# Mutational analysis of a minibinder against a DUF3622 domain-containing protein

The site on this DUF3622 domain-containing protein from Pseudomonadota posed a mixed chemical problem. Nonpolar side chains from a helix and the adjoining strands lay among many lysines and arginines, so a binder had to cover hydrophobic surface while accommodating charged groups that are costly to remove from water. The starting design was a helical minibinder of 80 residues.

Target sequence: MSKTKKFSTQVLEDNGSWKAEIHRKVTAKTTTVSKAQDGFSTEQEAQDWAEAELQLFMKQLNERNKQRNQQRA

Starting binder sequence: SQAAKNLRLEAMFRAKVAEAKRLASTDANRREIEMLKSQFTSVVGSSALSDKTKGFKLNKLITSLELIIASEEDAREANQ

Here is the predicted structure of the unmutated complex.
Amino acid sequence: MSKTKKFSTQVLEDNGSWKAEIHRKVTAKTTTVSKAQDGFSTEQEAQDWAEAELQLFMKQLNERNKQRNQQRA
Amino acid sequence: SQAAKNLRLEAMFRAKVAEAKRLASTDANRREIEMLKSQFTSVVGSSALSDKTKGFKLNKLITSLELIIASEEDAREANQ
Repeated sequence: MSKTKKFSTQVLEDNGSWKAEIHRKVTAKTTTVSKAQDGFSTEQEAQDWAEAELQLFMKQLNERNKQRNQQRA
Repeated sequence: SQAAKNLRLEAMFRAKVAEAKRLASTDANRREIEMLKSQFTSVVGSSALSDKTKGFKLNKLITSLELIIASEEDAREANQ
């Protein structure tokens, strides 16, 4: 739950098409763009991509964290 | 245009390399960062890849760096 609040999604209209961004919180007051894609025909397509991509990213991050913990010895 | 987007992705990759190197705490992560830099050079320098394919590969490289960065930050938070 708290890890998804570190990352957020944003969908923006861009010259008649849609853009999706995933943002990572760097400090309490600053964020950076983690990943972005544009060229979506609809807002829903952009939103679906952002949600799916964030879920995939979080799975990959959890996998990496598990591997790191196994290697720390 | 895709070529313009790719230049922004290149700049993003270079910034994230600097961030990842600053945060890296293991030799494995440092080696992975160097491997990603090598792959980046190959993608950017390719005359065979389309702008669309370069964009796809650049996005994948950026995601790999974000995983390293986020994992290093998670490790720091876990040690607090």

All structures and binding effects described here were predicted by computation, and none was measured. Each variant was made from and compared with the current lead, the best design up to that point, beginning with the starting design.

## 1. Leu7→Ala and Ser25→Thr

Binder Leu7, in helix 1, and Ser25, in the following loop, had no persistent contact with the target. Mutating them together to alanine and threonine left predicted binding essentially unchanged, and the starting design remained the lead. Neither new residue engaged the target. Contacts appeared between binder Met12 and target Val33 and between binder Thr63 and target Lys35, without evident benefit.

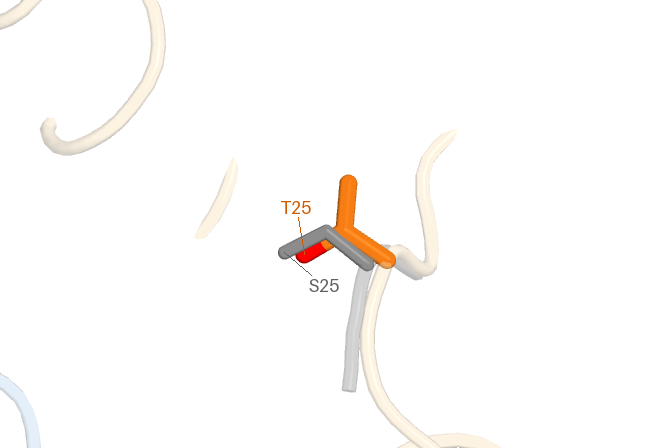
Ser25→Thr is shown with the old side chain gray and the new one orange; target residues, blue in close-ups, were too distant to be drawn here. Each close-up shows one of several predicted models, with close polar atoms joined by dashes; the text goes by what most predictions agree on, which may be fewer bonds.

## 2. Glu32→Trp

Glu32, in binder helix 2, formed a salt bridge with target Arg64. Tryptophan was predicted to be tolerated but offered no gain and was not kept. Its ring lay against Arg64, so an aromatic contact with the arginine may have roughly compensated for the lost ion pair.

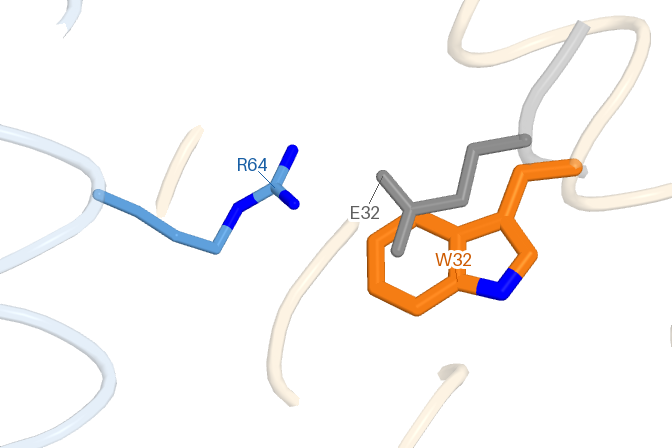
Glu32→Trp is shown with target Arg64.

## 3. Arg8→Asp

This mutation reversed the charge of Arg8, a residue of binder helix 1 with no stable target partner. The calculation neither favored nor disfavored it, and the lead stood. Aspartate also made no lasting contact, which suggested that negative charge placed away from the basic site did little.

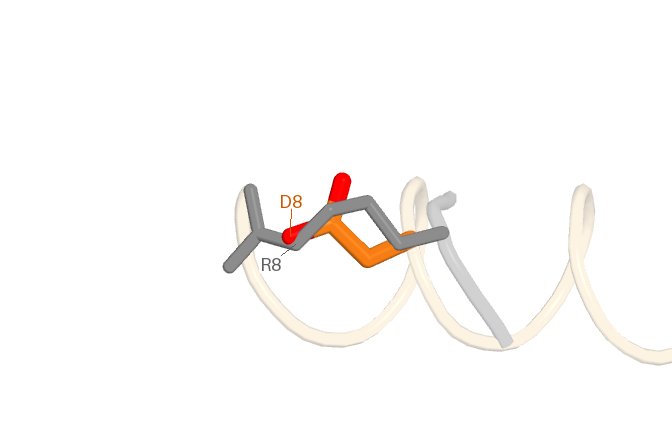
Arg8→Asp is shown with no target residue near enough to draw.

## 4. Lys21→Glu

Lys21, further along binder helix 1, likewise lacked a regular target contact. With glutamate in its place, predicted binding was about the same, and lysine was retained. Glu21 stayed out of the interface, and added packing between binder Thr63 and target Lys35 made no apparent difference.

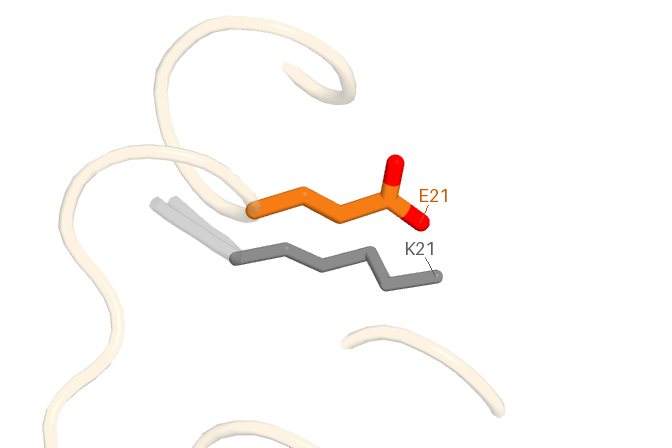
Lys21→Glu is shown without target residues, none being close by.

## 5. Ala11→Lys

Ala11 of binder helix 1, which did not consistently touch the target, was replaced by lysine. The variant was neither a better nor a poorer predicted binder and was set aside. Lysine found no partner either, so its extra length and charge were probably accommodated in solvent.

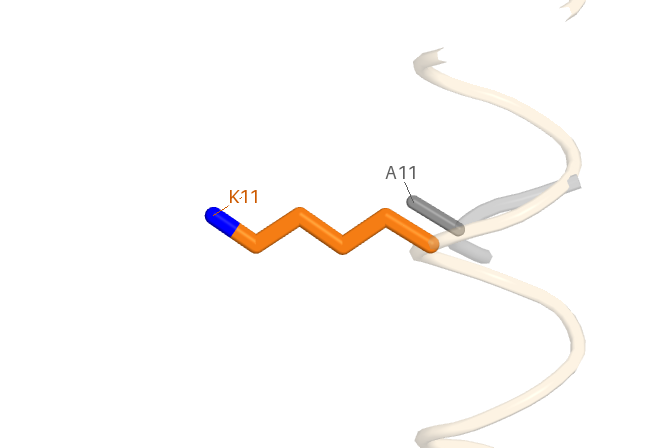
Ala11→Lys is shown with no target residue within drawing range.

## 6. Thr63→Trp

Thr63, in binder helix 3, hydrogen-bonded to target Lys35 and rested against target Phe57. Tryptophan improved predicted binding, and this variant became the current lead. The indole lay against target Lys35, Leu56 and Phe57 and formed a hydrogen bond with Gln60. The likely advantage was that a broad ring covered nonpolar surface beyond the reach of threonine while still offering a hydrogen-bond donor.

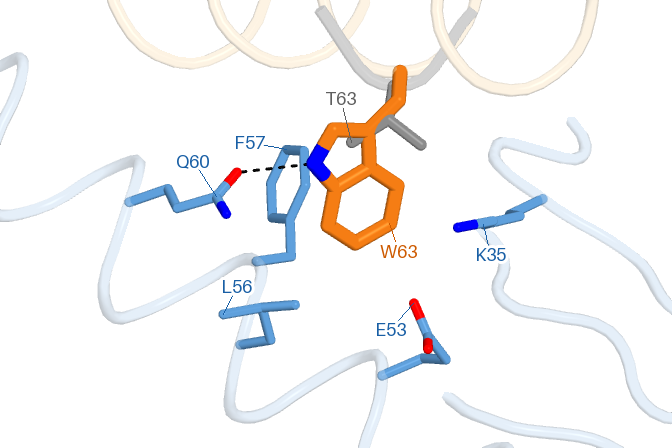
Thr63→Trp is shown with target Lys35, Glu53, Leu56, Phe57 and Gln60.

## 7. Lys16→Arg

Lys16, in binder helix 1, donated a hydrogen bond to the backbone of target Val33 and sat near the similarly charged target Arg24. Arginine was favored by the calculation and joined Trp63 in the lead. It preserved the backbone bond and added a hydrogen bond to target Thr32. Because Arg24 remained close, the gain probably came from the ability of the guanidinium group to donate several hydrogen bonds along the strand, rather than from relief of repulsion.

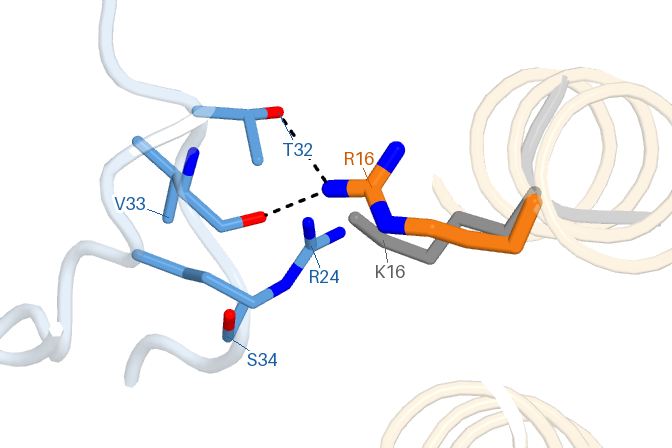
Lys16→Arg is shown with target Arg24, Thr32, Val33 and Ser34.

## 8. Glu66→Arg

Glu66, in binder helix 3, formed a salt bridge with target Arg24, hydrogen-bonded to Ser34 and lay against Ser34 and Phe57. Predicted binding was weaker with arginine, and the mutation was dropped. Arg66 touched target Val33 and Phe57 but reproduced neither polar interaction, and binder Arg16 lost its hydrogen bonds to the strand. New contacts, including a salt bridge from binder Glu73 to target Arg24, did not compensate. A position beside Arg24 appeared better suited to a negative charge.

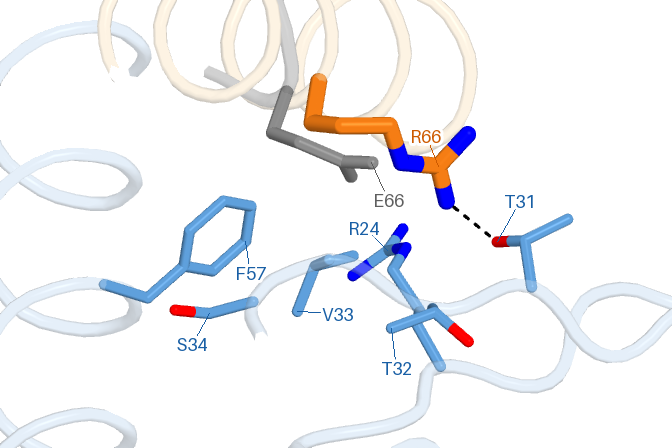
Glu66→Arg is shown with target Arg24, Thr31, Thr32, Val33, Ser34 and Phe57.

## 9. Lys5→Thr and Met12→Tyr

In binder helix 1, Lys5 formed a salt bridge with target Asp38, while Met12 only grazed target Val33 and Ser34. The double mutation was predicted to be severely damaging and was not carried forward. Thr5 kept only marginal contact with Asp38. Tyr12 hydrogen-bonded to the Val33 backbone, whereas binder Arg16 lost its bonds to that backbone and to target Thr32. Target Arg24 also exchanged binder Glu19 for Glu73 as a partner. Tyrosine may have displaced Arg16 from the strand, but its effect could not be separated from the loss of the Lys5 salt bridge.

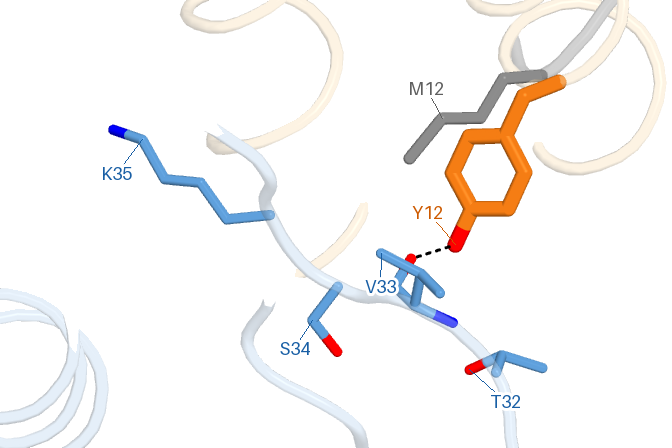
Met12→Tyr is shown with target Thr32, Val33, Ser34 and Lys35.

## 10. Glu19→Asp

Glu19, in binder helix 1, made a salt bridge with target Arg24. Shortening it to aspartate reduced predicted binding, so the lead kept glutamate. Asp19 scarcely reached Arg24, and binder Arg16 lost its hydrogen bond to target Thr32, although binder Glu73 gained an ion pair with Arg24. Since charge was conserved, the reach provided by one extra methylene group seemed to matter.

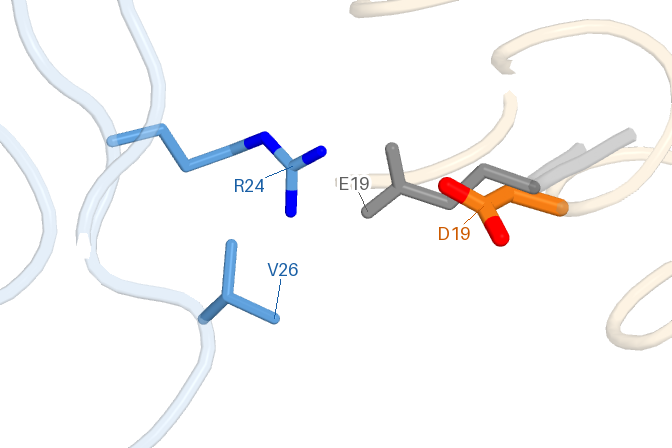
Glu19→Asp is shown with target Arg24 and Val26.

## 11. Trp63→Ala

In the current lead, Trp63 of helix 3 covered target Lys35, Leu56, Phe57 and Gln60 and hydrogen-bonded to the last of these. The alanine variant was a poorer predicted binder and was discarded. Only a faint contact with Phe57 survived at this position. Together with the threonine comparison, this supported the inference that the surface buried by the large ring was useful.

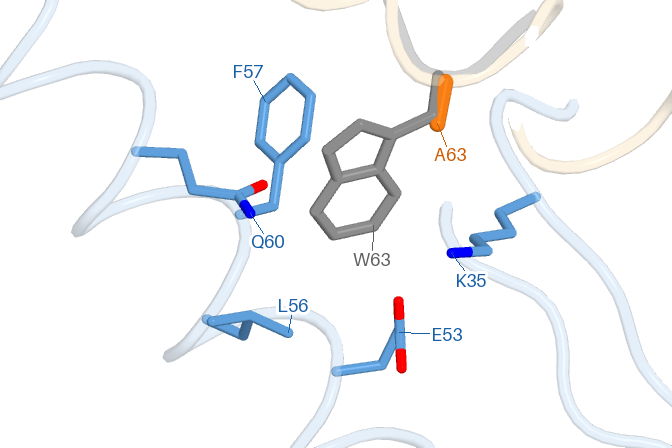
Trp63→Ala is shown with target Lys35, Glu53, Leu56, Phe57 and Gln60.

## 12. Ser71→Gln

Ser71, in binder helix 3, lay against target Arg64 and hydrogen-bonded to target Asn65 and Arg68. Glutamine left predicted binding effectively unchanged and was not adopted. It hydrogen-bonded to both the side chain and backbone of Arg64 and made close contact with Arg64 and Arg68. Target Arg68 also gained a hydrogen bond with binder Ser25 but lost contact with binder Ala75. One polar network had apparently been traded for another of similar value.

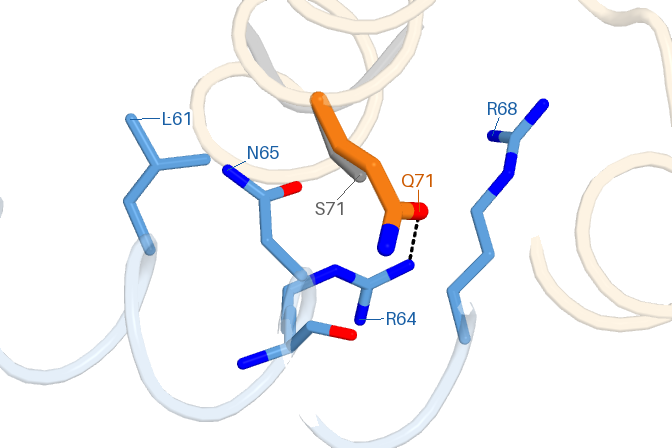
Ser71→Gln is shown with target Leu61, Arg64, Asn65 and Arg68.

## 13. Met12→Ser and Asp74→His

Binder Met12, in helix 1, lightly brushed target Val33 and Ser34, and binder Asp74, in helix 3, formed a salt bridge with target Lys6 and a hydrogen bond with Asn65. The calculation strongly disfavored the pair of mutations, and neither was kept. Ser12 had no lasting target contact, and His74 rested against Asn65 without either polar interaction. Binder Trp63 also shifted from target Leu56 and Gln60 toward Ile22 and Ser34. Removing a carboxylate beside Lys6 was a plausible cause, but neither mutation was examined alone.

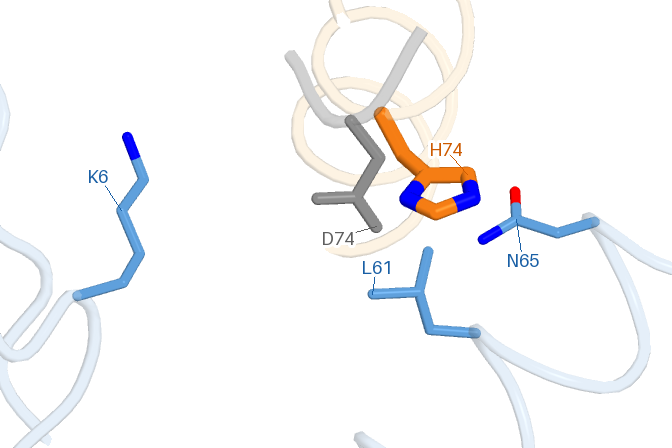
Asp74→His is shown with target Lys6, Leu61 and Asn65.

## 14. Lys60→Glu and Ala75→Trp

Both positions lay in binder helix 3, where Lys60 had no persistent target contact and Ala75 touched target Arg68. The combination was predicted to be advantageous, and both mutations entered the current lead.

Glu60 formed a salt bridge with target Lys35, despite lying near the acidic target Glu53. Trp75 extended across target Arg68, Asn69 and Arg72, a reasonable setting for an indole because aromatic rings interact well with arginine. Binder Ser25 gained a hydrogen bond to Arg68, and binder Trp63 moved from target Leu56 and Gln60 toward Ile22 and Ser34. That shift had also occurred in variant 13, so it did not by itself signal improvement. The new ion pair, the wider aromatic contact or both could have accounted for the gain.

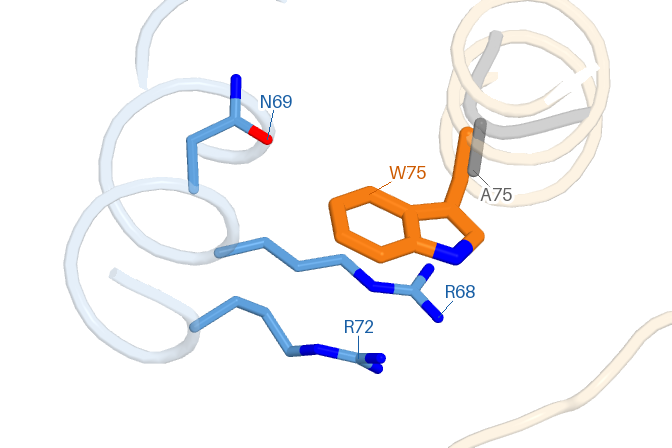
Ala75→Trp is shown with target Arg68, Asn69 and Arg72.

## 15. Trp63→Tyr

Binder Trp63 now contacted target Ile22, Ser34, Lys35, Glu53 and Phe57 and hydrogen-bonded to Glu53. Predicted binding was much weaker with tyrosine, and tryptophan stayed. Tyr63 touched target Phe57 and Gln60, with a hydrogen bond to Gln60, but did not engage the strands. The salt bridge from binder Glu60 to target Lys35 and the hydrogen bond from binder Glu66 to target Ser34 also disappeared. Aromatic character alone seemed insufficient, perhaps because the larger indole could span the target's helix and strands.

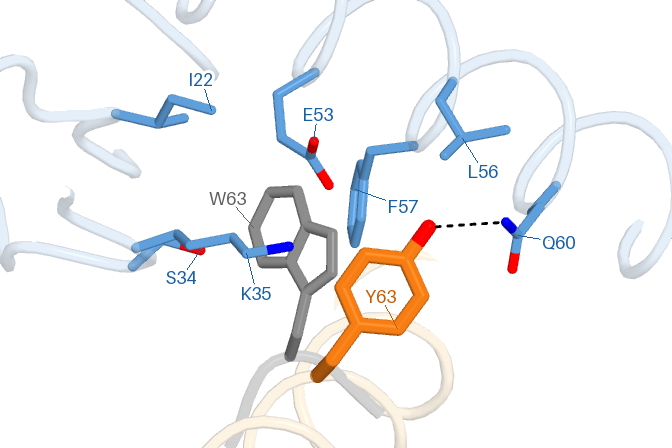
Trp63→Tyr is shown with target Ile22, Ser34, Lys35, Glu53, Leu56, Phe57 and Gln60.

## 16. Ile68→Tyr

Ile68, in binder helix 3, made only glancing contact with target Arg64. Tyrosine greatly reduced predicted binding and was rejected. Its contact with Arg64 was equally slight, so direct interactions did not explain the result. Elsewhere, binder Ser71 gained hydrogen bonds, but binder Ser25, Asn29 and Glu60 lost their polar links to target Arg68, Arg64 and Lys35, respectively. The bulky ring may have disturbed the arrangement of the binder's own helices.

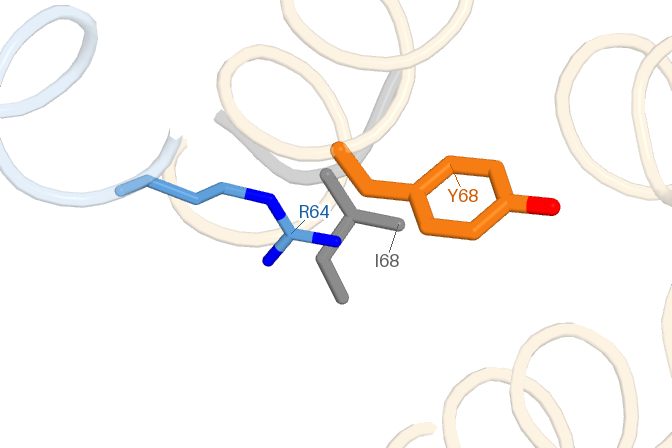
Ile68→Tyr is shown with target Arg64.

## 17. Leu67→Ile

Leu67, in binder helix 3, nestled against target Phe57, Gln60, Leu61 and Arg64. Its isomer isoleucine gave a poorer predicted binder, leaving the lead as it was. Ile67 touched the same residues, so its contacts offered no clear explanation. Among the changes elsewhere, binder Ala70 lost contact with target Phe7, suggesting that branching nearer the backbone may have altered how the helix was seated.

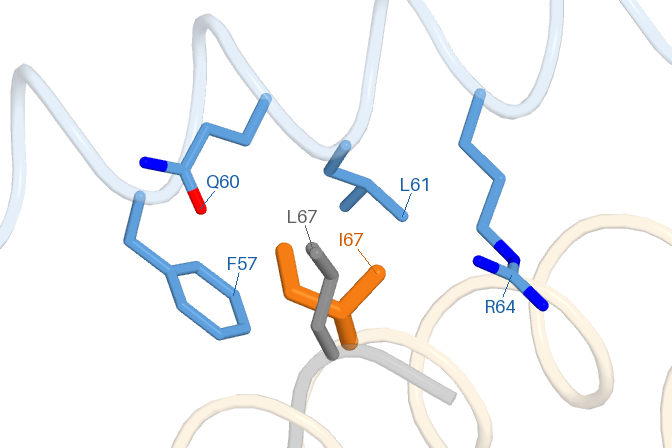
Leu67→Ile is shown with target Phe57, Gln60, Leu61 and Arg64.

## Final design and preferences of the site

Variant 14 was the best design overall, carrying Lys16→Arg, Lys60→Glu, Thr63→Trp and Ala75→Trp. It was a far better predicted binder than the starting design, and its interface was modelled with confidence.

Final binder sequence: SQAAKNLRLEAMFRARVAEAKRLASTDANRREIEMLKSQFTSVVGSSALSDKTKGFKLNELIWSLELIIASEEDWREANQ

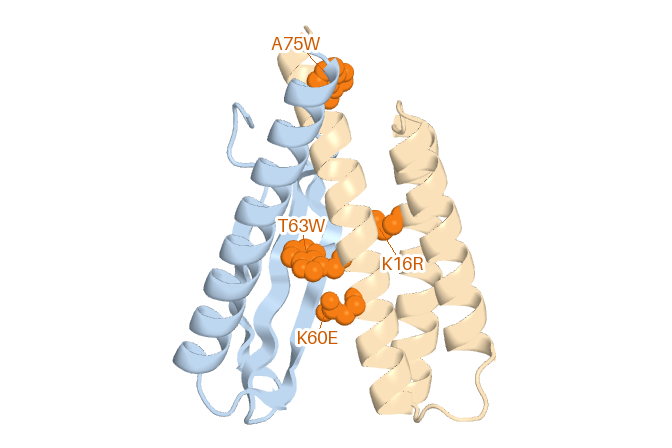
The final complex is shown with the target pale blue, the binder pale orange and the side chains that differ from the start as orange spheres.

The predictions favored an interface centered on binder helix 3, with tryptophan at position 63 spanning the target's strands and Phe57, leucine at 67 against target Phe57 and Leu61, and the unmutated Ala70 alongside. Around this center, they favored glutamates at binder positions 19 and 66 facing target Arg24, and arginine at 16 hydrogen-bonding to target Thr32 and the Val33 backbone. Binder Glu60 and Trp75 were favored as a pair, meeting target Lys35 and the Arg68–Arg72 surface, respectively. Retaining binder Lys5, Met12 and Asp74 was supported only by double mutations.

The mutations at binder positions 7, 8, 11, 21 and 25, which then lacked target contacts, brought no predicted benefit, and positions 32 and 71 each tolerated an alternative contact with target Arg64. The predictions argued against a smaller side chain at binder position 63, a positive charge at 66, a shorter acid at 19, β-branched isoleucine at 67 and a bulky tyrosine at 68.